# Nanobody mutations against a CGNR zinc finger protein

The site on this Actinomycetes zinc finger CGNR domain-containing protein mixes hydrophobic side chains with acidic groups, an arginine and exposed backbone. A binder has to cover the greasy parts without leaving buried polar groups unpaired.

Target sequence: MSNESIRLGWWWYPMDVLLDLLNSRPLINGEEQDALADPAEGRRWAREHGGDGSLAELTLLREARDALRDVARGKSSPAALGPLLEGVHQTPEITADGLRWTVVTPPHARLAVETVLAWAATEHNMPGRLRPCANDACQLFLLDRSRANRARWCSMAVCGNREKARRHYERTR

Starting nanobody (VHH): QVQLQESGGGLVQAGGSLRLSCAASGNLSSLGIMGWYRQAPGKEREFVAAIFTWGLKIYADSVKGRFTISRDNAKNTVYLQMNSLKPEDTAVYYCASISYEYWGQGTQVTVSS

Structure prediction before any mutation:
């Protein structure tokens, strides 16, 4: 396996945490919401996604989220994610079931690190399919699973209303 | 592949109530933002309600105060409680994972005057 092929696999857990993290800061009716802003709510969010629920973990999750959102929108180079991986390595282990890789992270960093690695694996295995909604008033991200790889708008009310208006305009032209 | 199955639709008189259920075949906590949509004959599908994994709820203006979305991750089920139903609420109702674009098959709700 080459370094460019390092993967977390298609375990549901890493993909769901990544996408939920990206979508934890939506813009709803012009108002920014943030699931991680209140410490008690943010620490619960982390525990529900398999984290330890510490304040240190929550701080790292906020940083990873905002960096990943900027990268996924093309506002920052993927290199901006590098500091989030400081002190991280993978350790190979031969078990009765064969080779296993274990990610070793600094204290409280595991969940944030796993979202960065999940992003990298997604970009490698499903290039271009994790993208921001095309509606610039929408702060959501989608995973395009369509055969044609052409989903551009999420189904939220804001995006749905914009999509209806765009379709109506195109039909009348 | 996740499957979403709606139930609870039917015929009801105006002013009545129904509760729709959406059972997910996979782990609901992993499906991100969940929502309900509806499509009346001759109309485009429209947004009804959504619920984020952390509890934020969003409603279309036409149903605010009458409908309540909820999720129960332990039961892998999303609900839509529909009160004070009007003939205009008549439609096929669809459950969806908005984050992953999974869609259910729909359940018919018919509100008679």
């Amino acid at each position: 396996m080459s370094n460019e092929s390092i993967r977390l696999g298609w375990w549901w857990y890493p993909m769901d945490v990544l996408l939920d993290l990206l979508n934890s800061r939506p813009l709803i009716n012009g108002e920014e919401q943030d699931a991680l802003a209140d410490p008690a709510e943010g620490r619960r969010w982390a525990r529900e996604h398999g984290g330890d629920g510490s304040l240190a973990e929550l701080t790292l999750l906020r940083e990873a989220r905002d960096a990943l959102r900027d990268v996924a929108r093309g506002k920052s180079s993927p290199a901006a994610l590098g500091p989030l991986l400081e002190g991280v390595h993978q350790t190979p282990e031969i078990t009765a079931d064969g080779l296993r890789w274990t990610v070793v992270t600094p204290p409280h960093a595991r969940l944030a690190v796993e979202t960065v690695l999940a992003w990298a694996a997604t970009e490698h295995n499903m290039p271009g399919r994790l993208r921001p909604c095309a509606n610039d008033a929408c702060q959501l991200f989608l995973l395009d699973r369509s055969r044609a790889n052409r989903a551009r708008w999420c189904s939220m009310a804001v995006c749905g209303n914009r999509e209806k208006a765009r379709r109506h305009y195109e039909r009348t032209r | 592949q996740v499957q979403l199955q709606e139930s609870g639709g039917g015929l009801v008189q105006a002013g009545g109530s129904l509760r729709l259920s959406c059972a997910a075949s996979g782990n609901l906590s992993s499906l991100g933002i969940m929502g309900w949509y509806r499509q009346a004959p001759g109309k485009e599908r429209e947004f009804v309600a959504a619920i984020f994994t952390w509890g934020l709820k969003i409603y279309a203006d036409s149903v605010k105060g009458r409908f309540t979305i909820s999720r129960d991750n332990a039961k892998n089920t999303v609900y839509l409680q529909m009160n004070s139903l009007k003939p205009e609420d008549t439609a096929v109702y669809y459950c969806a994972s908005i984050s992953y674009e999974y869609w259910g098959q729909g359940t018919q709700v018919t509100v008679s005057s």

Every structure and binding outcome here is computed rather than measured. Numbering is sequential along each chain, and each round starts from the template, the best design so far.

## Round 1: S to Y at position 30, F to V at 52, L to I at 56, Y to W at 102

From what the model says, these mutations likely diminish binding greatly, and the template stays. In the template, S30 hydrogen-bonds to target D16, F52 lies against target P26, I28 and M156, and L56 and Y102 meet target Q33 and R145. The variant cannot be placed reliably, so its contacts cannot identify a cause.

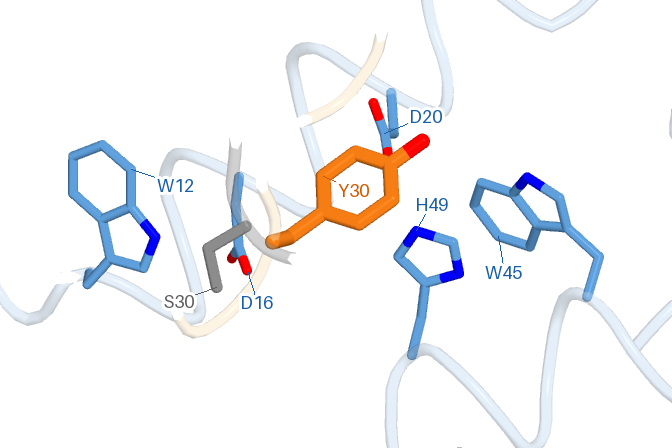
S to Y at position 30, overlaid on the template's pose near target D16, D20 and W45, with the old side chain gray, the new orange and target residues blue. The close-ups each come from a single predicted structure, whose polar contacts are dashed; some don't hold up in repeat predictions, and the text doesn't count them.

## Round 2: F to I at position 52, Y to F at 102

This variant is predicted to bind far worse and is dropped. It has no dependable pose. Losing the ring that covers target P26 and M156 is a plausible cause, but binder position 102 also loses its hydroxyl beside target R145.

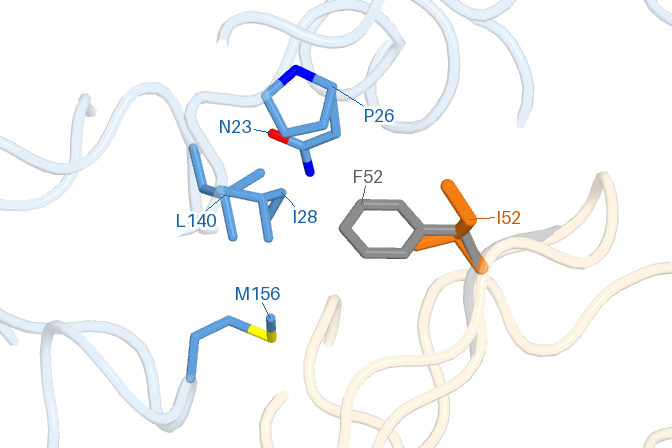
F to I at position 52, overlaid on the template's pose near target P26, I28 and M156.

## Round 3: S to F at position 30, F to W at 52, T to I at 53, L to T at 56

After these mutations, the binder is expected to bind much more loosely, so none is kept. Its W52 gains a hydrogen bond to the target N23 backbone, but F30 and I53 lack the hydroxyls that bonded to target D16 and D20. Binder T56 only grazes target I28, and the pose shifts. Leaving the two acids without these partners may outweigh the new bond.

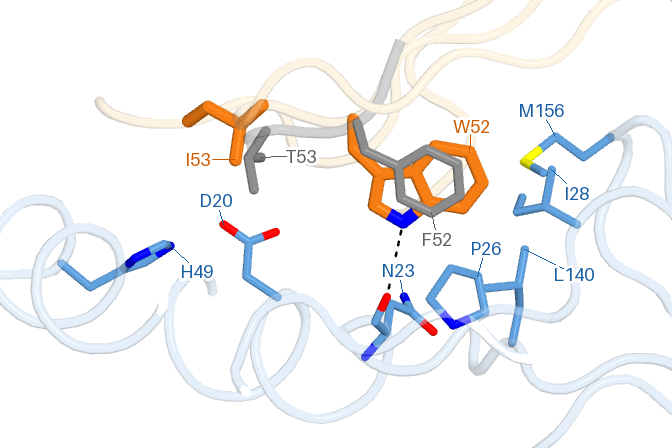
F to W at position 52 and T to I at 53, with target D20, N23 and P26.

## Round 4: L to I at position 28, F to W at 52

The prediction marks this pair as probably a better binder, and it becomes the template. Binder position 28, in CDR1, makes no lasting contact before or after. In CDR2, W52 gives up target I28 and M156, keeps P26 and hydrogen-bonds to the N23 backbone. Tryptophan likely suits this spot because it combines a flat packing face with an NH donor that phenylalanine lacks.

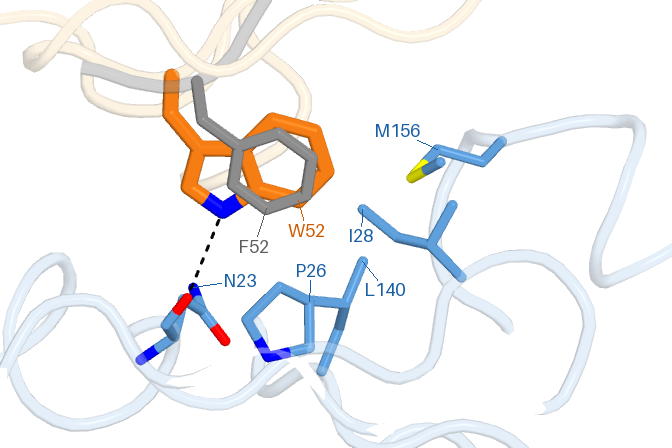
F to W at position 52, with target N23, P26 and L140.

## Round 5: I to T at position 33, Y to W at 102

The predicted binding outlook for this pair is strongly negative, and the template stands. Its I33 rests on target N23 and L140, while Y102 lies against target R145 and hydrogen-bonds to it. Threonine offers less hydrophobic surface and tryptophan removes the hydroxyl. Either could matter, but no reliable pose emerges to show how.

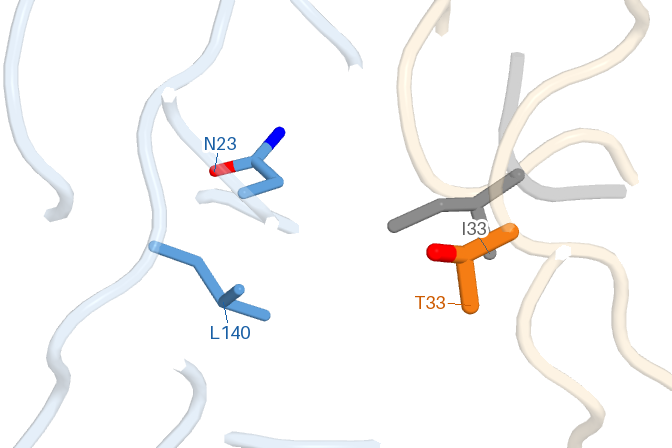
I to T at position 33, with target N23 and L140.

## Round 6: W to F at position 52

According to the model, W to F at position 52 likely diminishes binding, so tryptophan stays. Phenylalanine touches target P26 and L140 but loses the bond to the N23 backbone, and binder W54 and L56 lose target D20 and I28. This reversal isolates position 52 and supports crediting tryptophan in round 4.

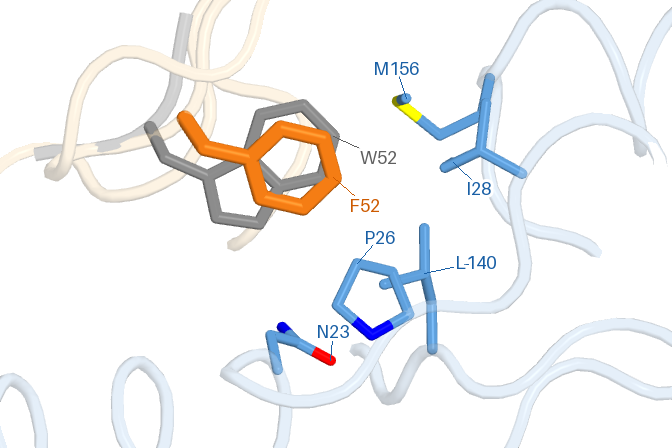
W to F at position 52, with target N23, P26 and L140.

## Round 7: E to G at position 101

The variant with E to G at position 101 is predicted to bind better and becomes the template. The CDR3 glutamate only brushes target L142, L143, A151 and W153 through S155, and glycine makes no stable contact. Binder Y100 trades its hydrogen bond to target D16 for a backbone pairing with R145. Binder W103 reaches target M156, while Y37 loses target S155. Removing a charged side chain with no good partner may let the loop settle against the target.

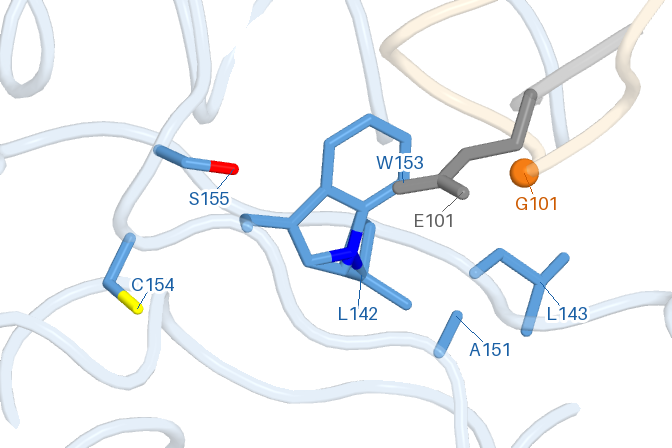
E to G at position 101, with target L142, L143 and W153.

## Round 8: I to T at position 33, W to F at 52, T to S at 53, G to M at 101

After these mutations, modelled binding is far looser, and the set is discarded. It trims binder I33, W52 and T53, which together cover target D20, N23, P26 and L140, and restores bulk at 101. Phenylalanine at 52 is already disfavored alone, but without a trustworthy pose the other effects remain unclear.

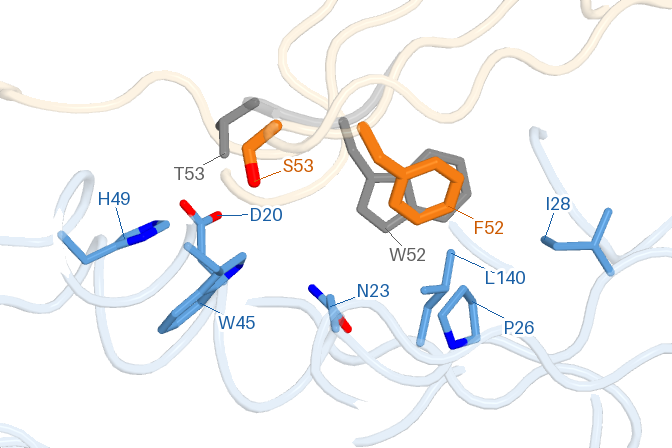
W to F at position 52 and T to S at 53, with target D20, N23 and P26.

## Round 9: N to L at position 27, I to S at 28, W to I at 52, W to K at 54

This set is computed to be probably a much worse binder and is not kept. The nanobody sits differently, with L27 and S28 skimming target M1. Its I52 moves to target I28, Q33 and A35. Where W54 covered target D20, S24, A35 and W45, lysine only grazes E41 and R44. Losing both broad rings probably unseats CDR2.

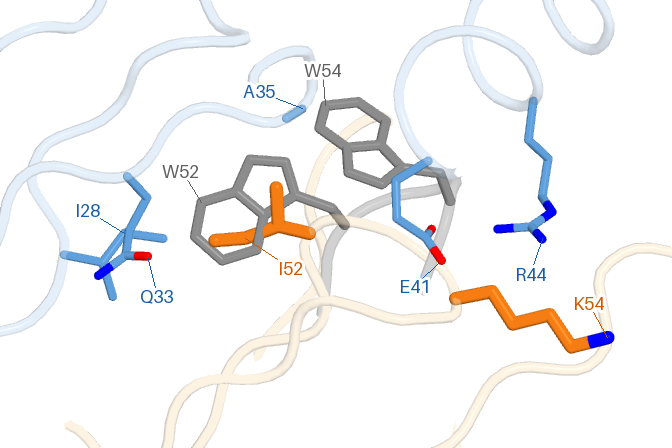
W to K at position 54 and W to I at 52, with the old binder overlaid on the new pose near target I28, Q33 and E41.

## Round 10: S to L at position 30, A to G at 50

The computed outlook for this pair is likely negative, leaving the template unchanged. Binder position 30 still touches target D16, and position 50 has no steady contact in either form. Despite some new contacts elsewhere, binder Y100 loses its backbone bond to target R145, and Y37 and W103 leave target M156. Contacts at the mutated positions do not explain the result.

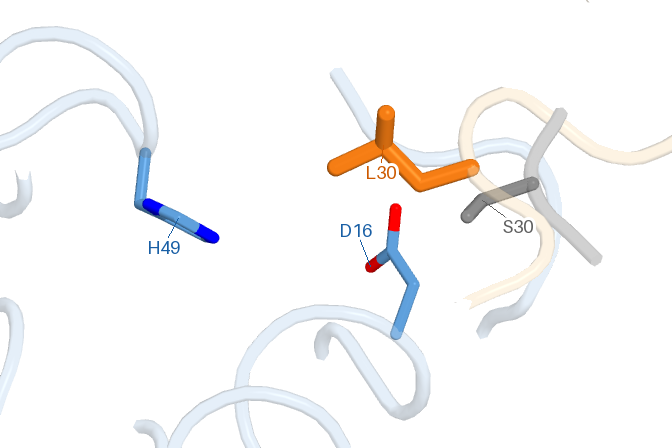
S to L at position 30, with target D16 and H49.

## Round 11: N to G at position 27, S to H at 29, I to T at 58, G to R at 101

The model suggests these mutations weaken binding, so they are dropped. Binder G27 stays out of contact, H29 reaches target E4, and R101 meets target L142 and A151. However, I58 covered target I28 and V158, whereas T58 hardly reaches I28, and binder Y37 and W103 leave target M156. The lost hydrophobic packing may cost more than the new contacts supply.

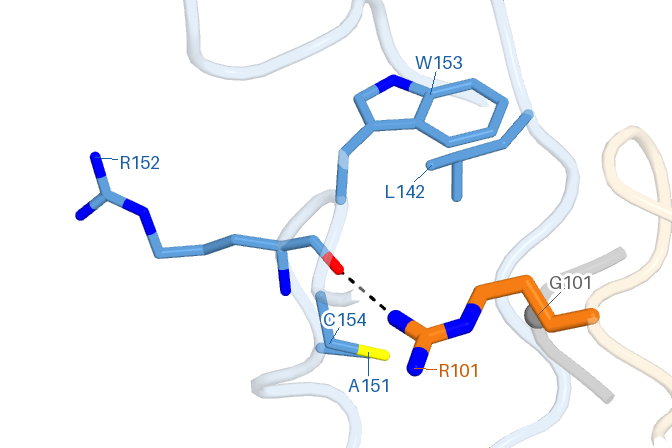
G to R at position 101, with target L142 and A151.

## Round 12: A to L at position 50, Y to D at 100

This variant is predicted to bind far worse and is set aside. Binder Y100 lay across target L19, L143 and R145, but neither D100 nor L50 holds any contact, and the pose shifts. A short, charged aspartate is probably a poor substitute for a ring against leucines, though added bulk at 50 may contribute.

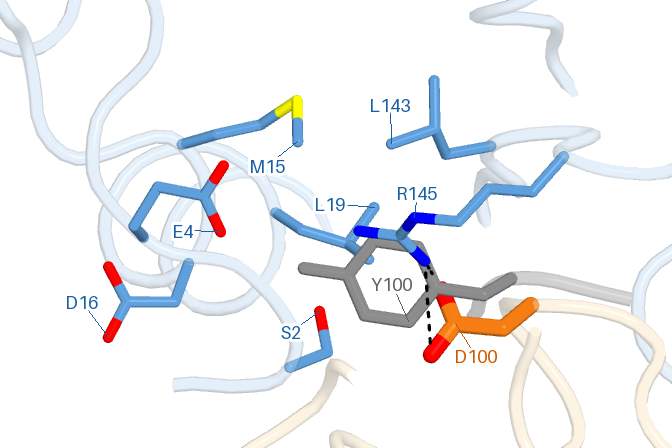
Y to D at position 100, with target L19, L143 and R145.

## Round 13: S to K at position 29, I to V at 58, S to T at 99, G to A at 101

After these mutations, the binder is expected to bind tighter, and all four enter the template. Its K29 rests against target D16, which serine only brushed, and V58 preserves the packing on target I28 and V158. Binder T99 keeps the backbone bond to target L143 and adds contact with L19, plausibly through its extra methyl. Binder A101 has no steady partner, while Y37 regains its bond to the target S155 backbone. No single mutation can take the credit.

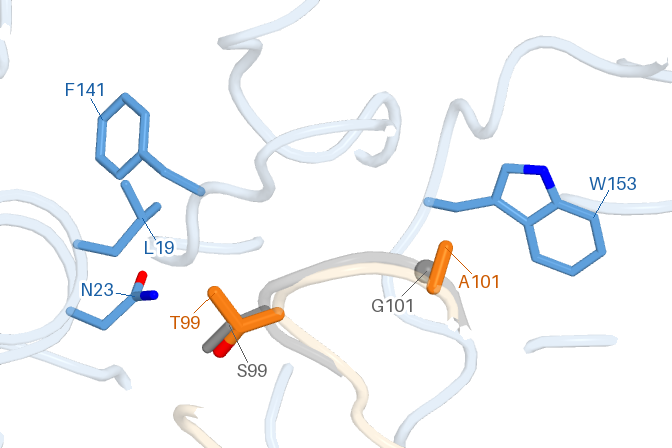
S to T at position 99 and G to A at 101, with target L19, N23, F141 and W153.

## Round 14: S to Y at position 30, W to I at 54

The prediction reads as probably a worse binder, and the template holds. Its W54 spans target D20, N23, S24, A35 and W45, of which isoleucine keeps only W45. Binder position 30 moves from target D16 to R145 as the pose shifts, and T53 loses its packing on target D20. Both reduced coverage at 54 and added bulk at 30 may be responsible.

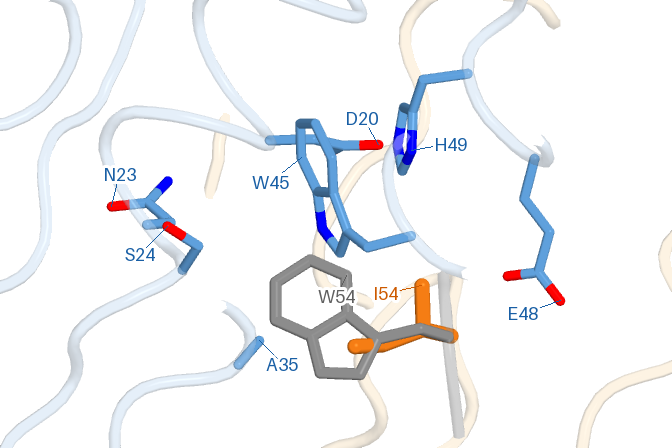
W to I at position 54, with target D20, A35 and W45.

## Round 15: S to Y at position 30, W to Y at 54, L to F at 56, Y to R at 100

The modelled binding outlook is strongly negative, and the set is rejected. In a different pose, binder Y30 lands on target D20, W45 and H49, Y54 moves to target E41, and F56 loses contact. Binder R100 forms a salt bridge with target D20, which apparently cannot make up for the lost aromatic packing.

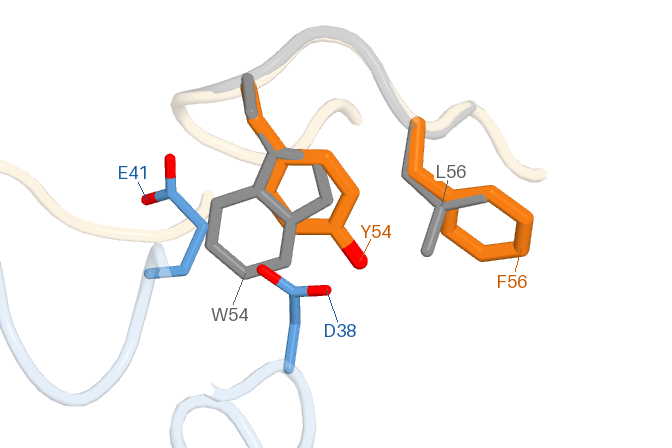
W to Y at position 54 and L to F at 56, with the old binder overlaid on the new pose near target D38 and E41.

## The final design and what the predictions favor

The round 13 design is the best overall and is predicted to bind far better than the start, with a confidently modelled interface. It carries L to I at position 28, S to K at 29, F to W at 52, I to V at 58, S to T at 99 and E to A at 101.

Final sequence: QVQLQESGGGLVQAGGSLRLSCAASGNIKSLGIMGWYRQAPGKEREFVAAIWTWGLKVYADSVKGRFTISRDNAKNTVYLQMNSLKPEDTAVYYCASITYAYWGQGTQVTVSS

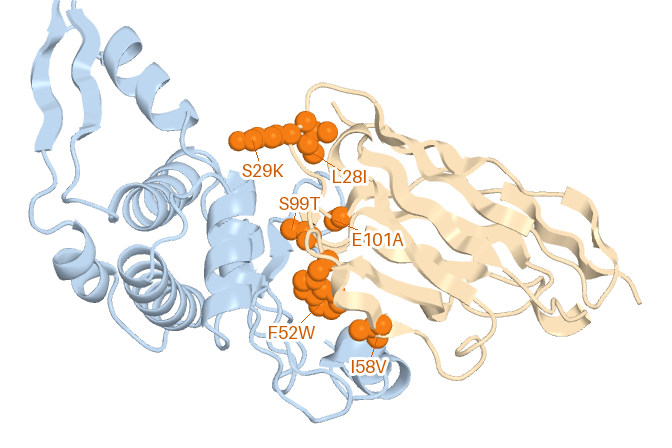
The final complex, with the target pale blue, the binder pale orange and side chains that differ from the start as orange spheres.

The clearest predicted preferences, each isolated by a single mutation, are tryptophan over phenylalanine at 52, where it bonds to the target N23 backbone, and glycine over glutamate at 101. Alanine, also small, occupies 101 in the best design.

On the less direct evidence of combined mutations, the predictions favor a broad ring at 54 spanning target D20 and W45, a hydroxyl at 53 for target D20, and aliphatic side chains at 33, 56 and 58 for target L140, I28 and V158. In CDR3 they favor T99 paired with the target L143 backbone and tyrosines at 100 and 102 around target R145. Binder K29 and a small S30 face target D16, while framework Y37 and F47 support target C154 through A157.

The predictions disfavor variants with bulk at 30, long side chains at 101, aliphatic replacements for either CDR2 tryptophan, or a charge at 100.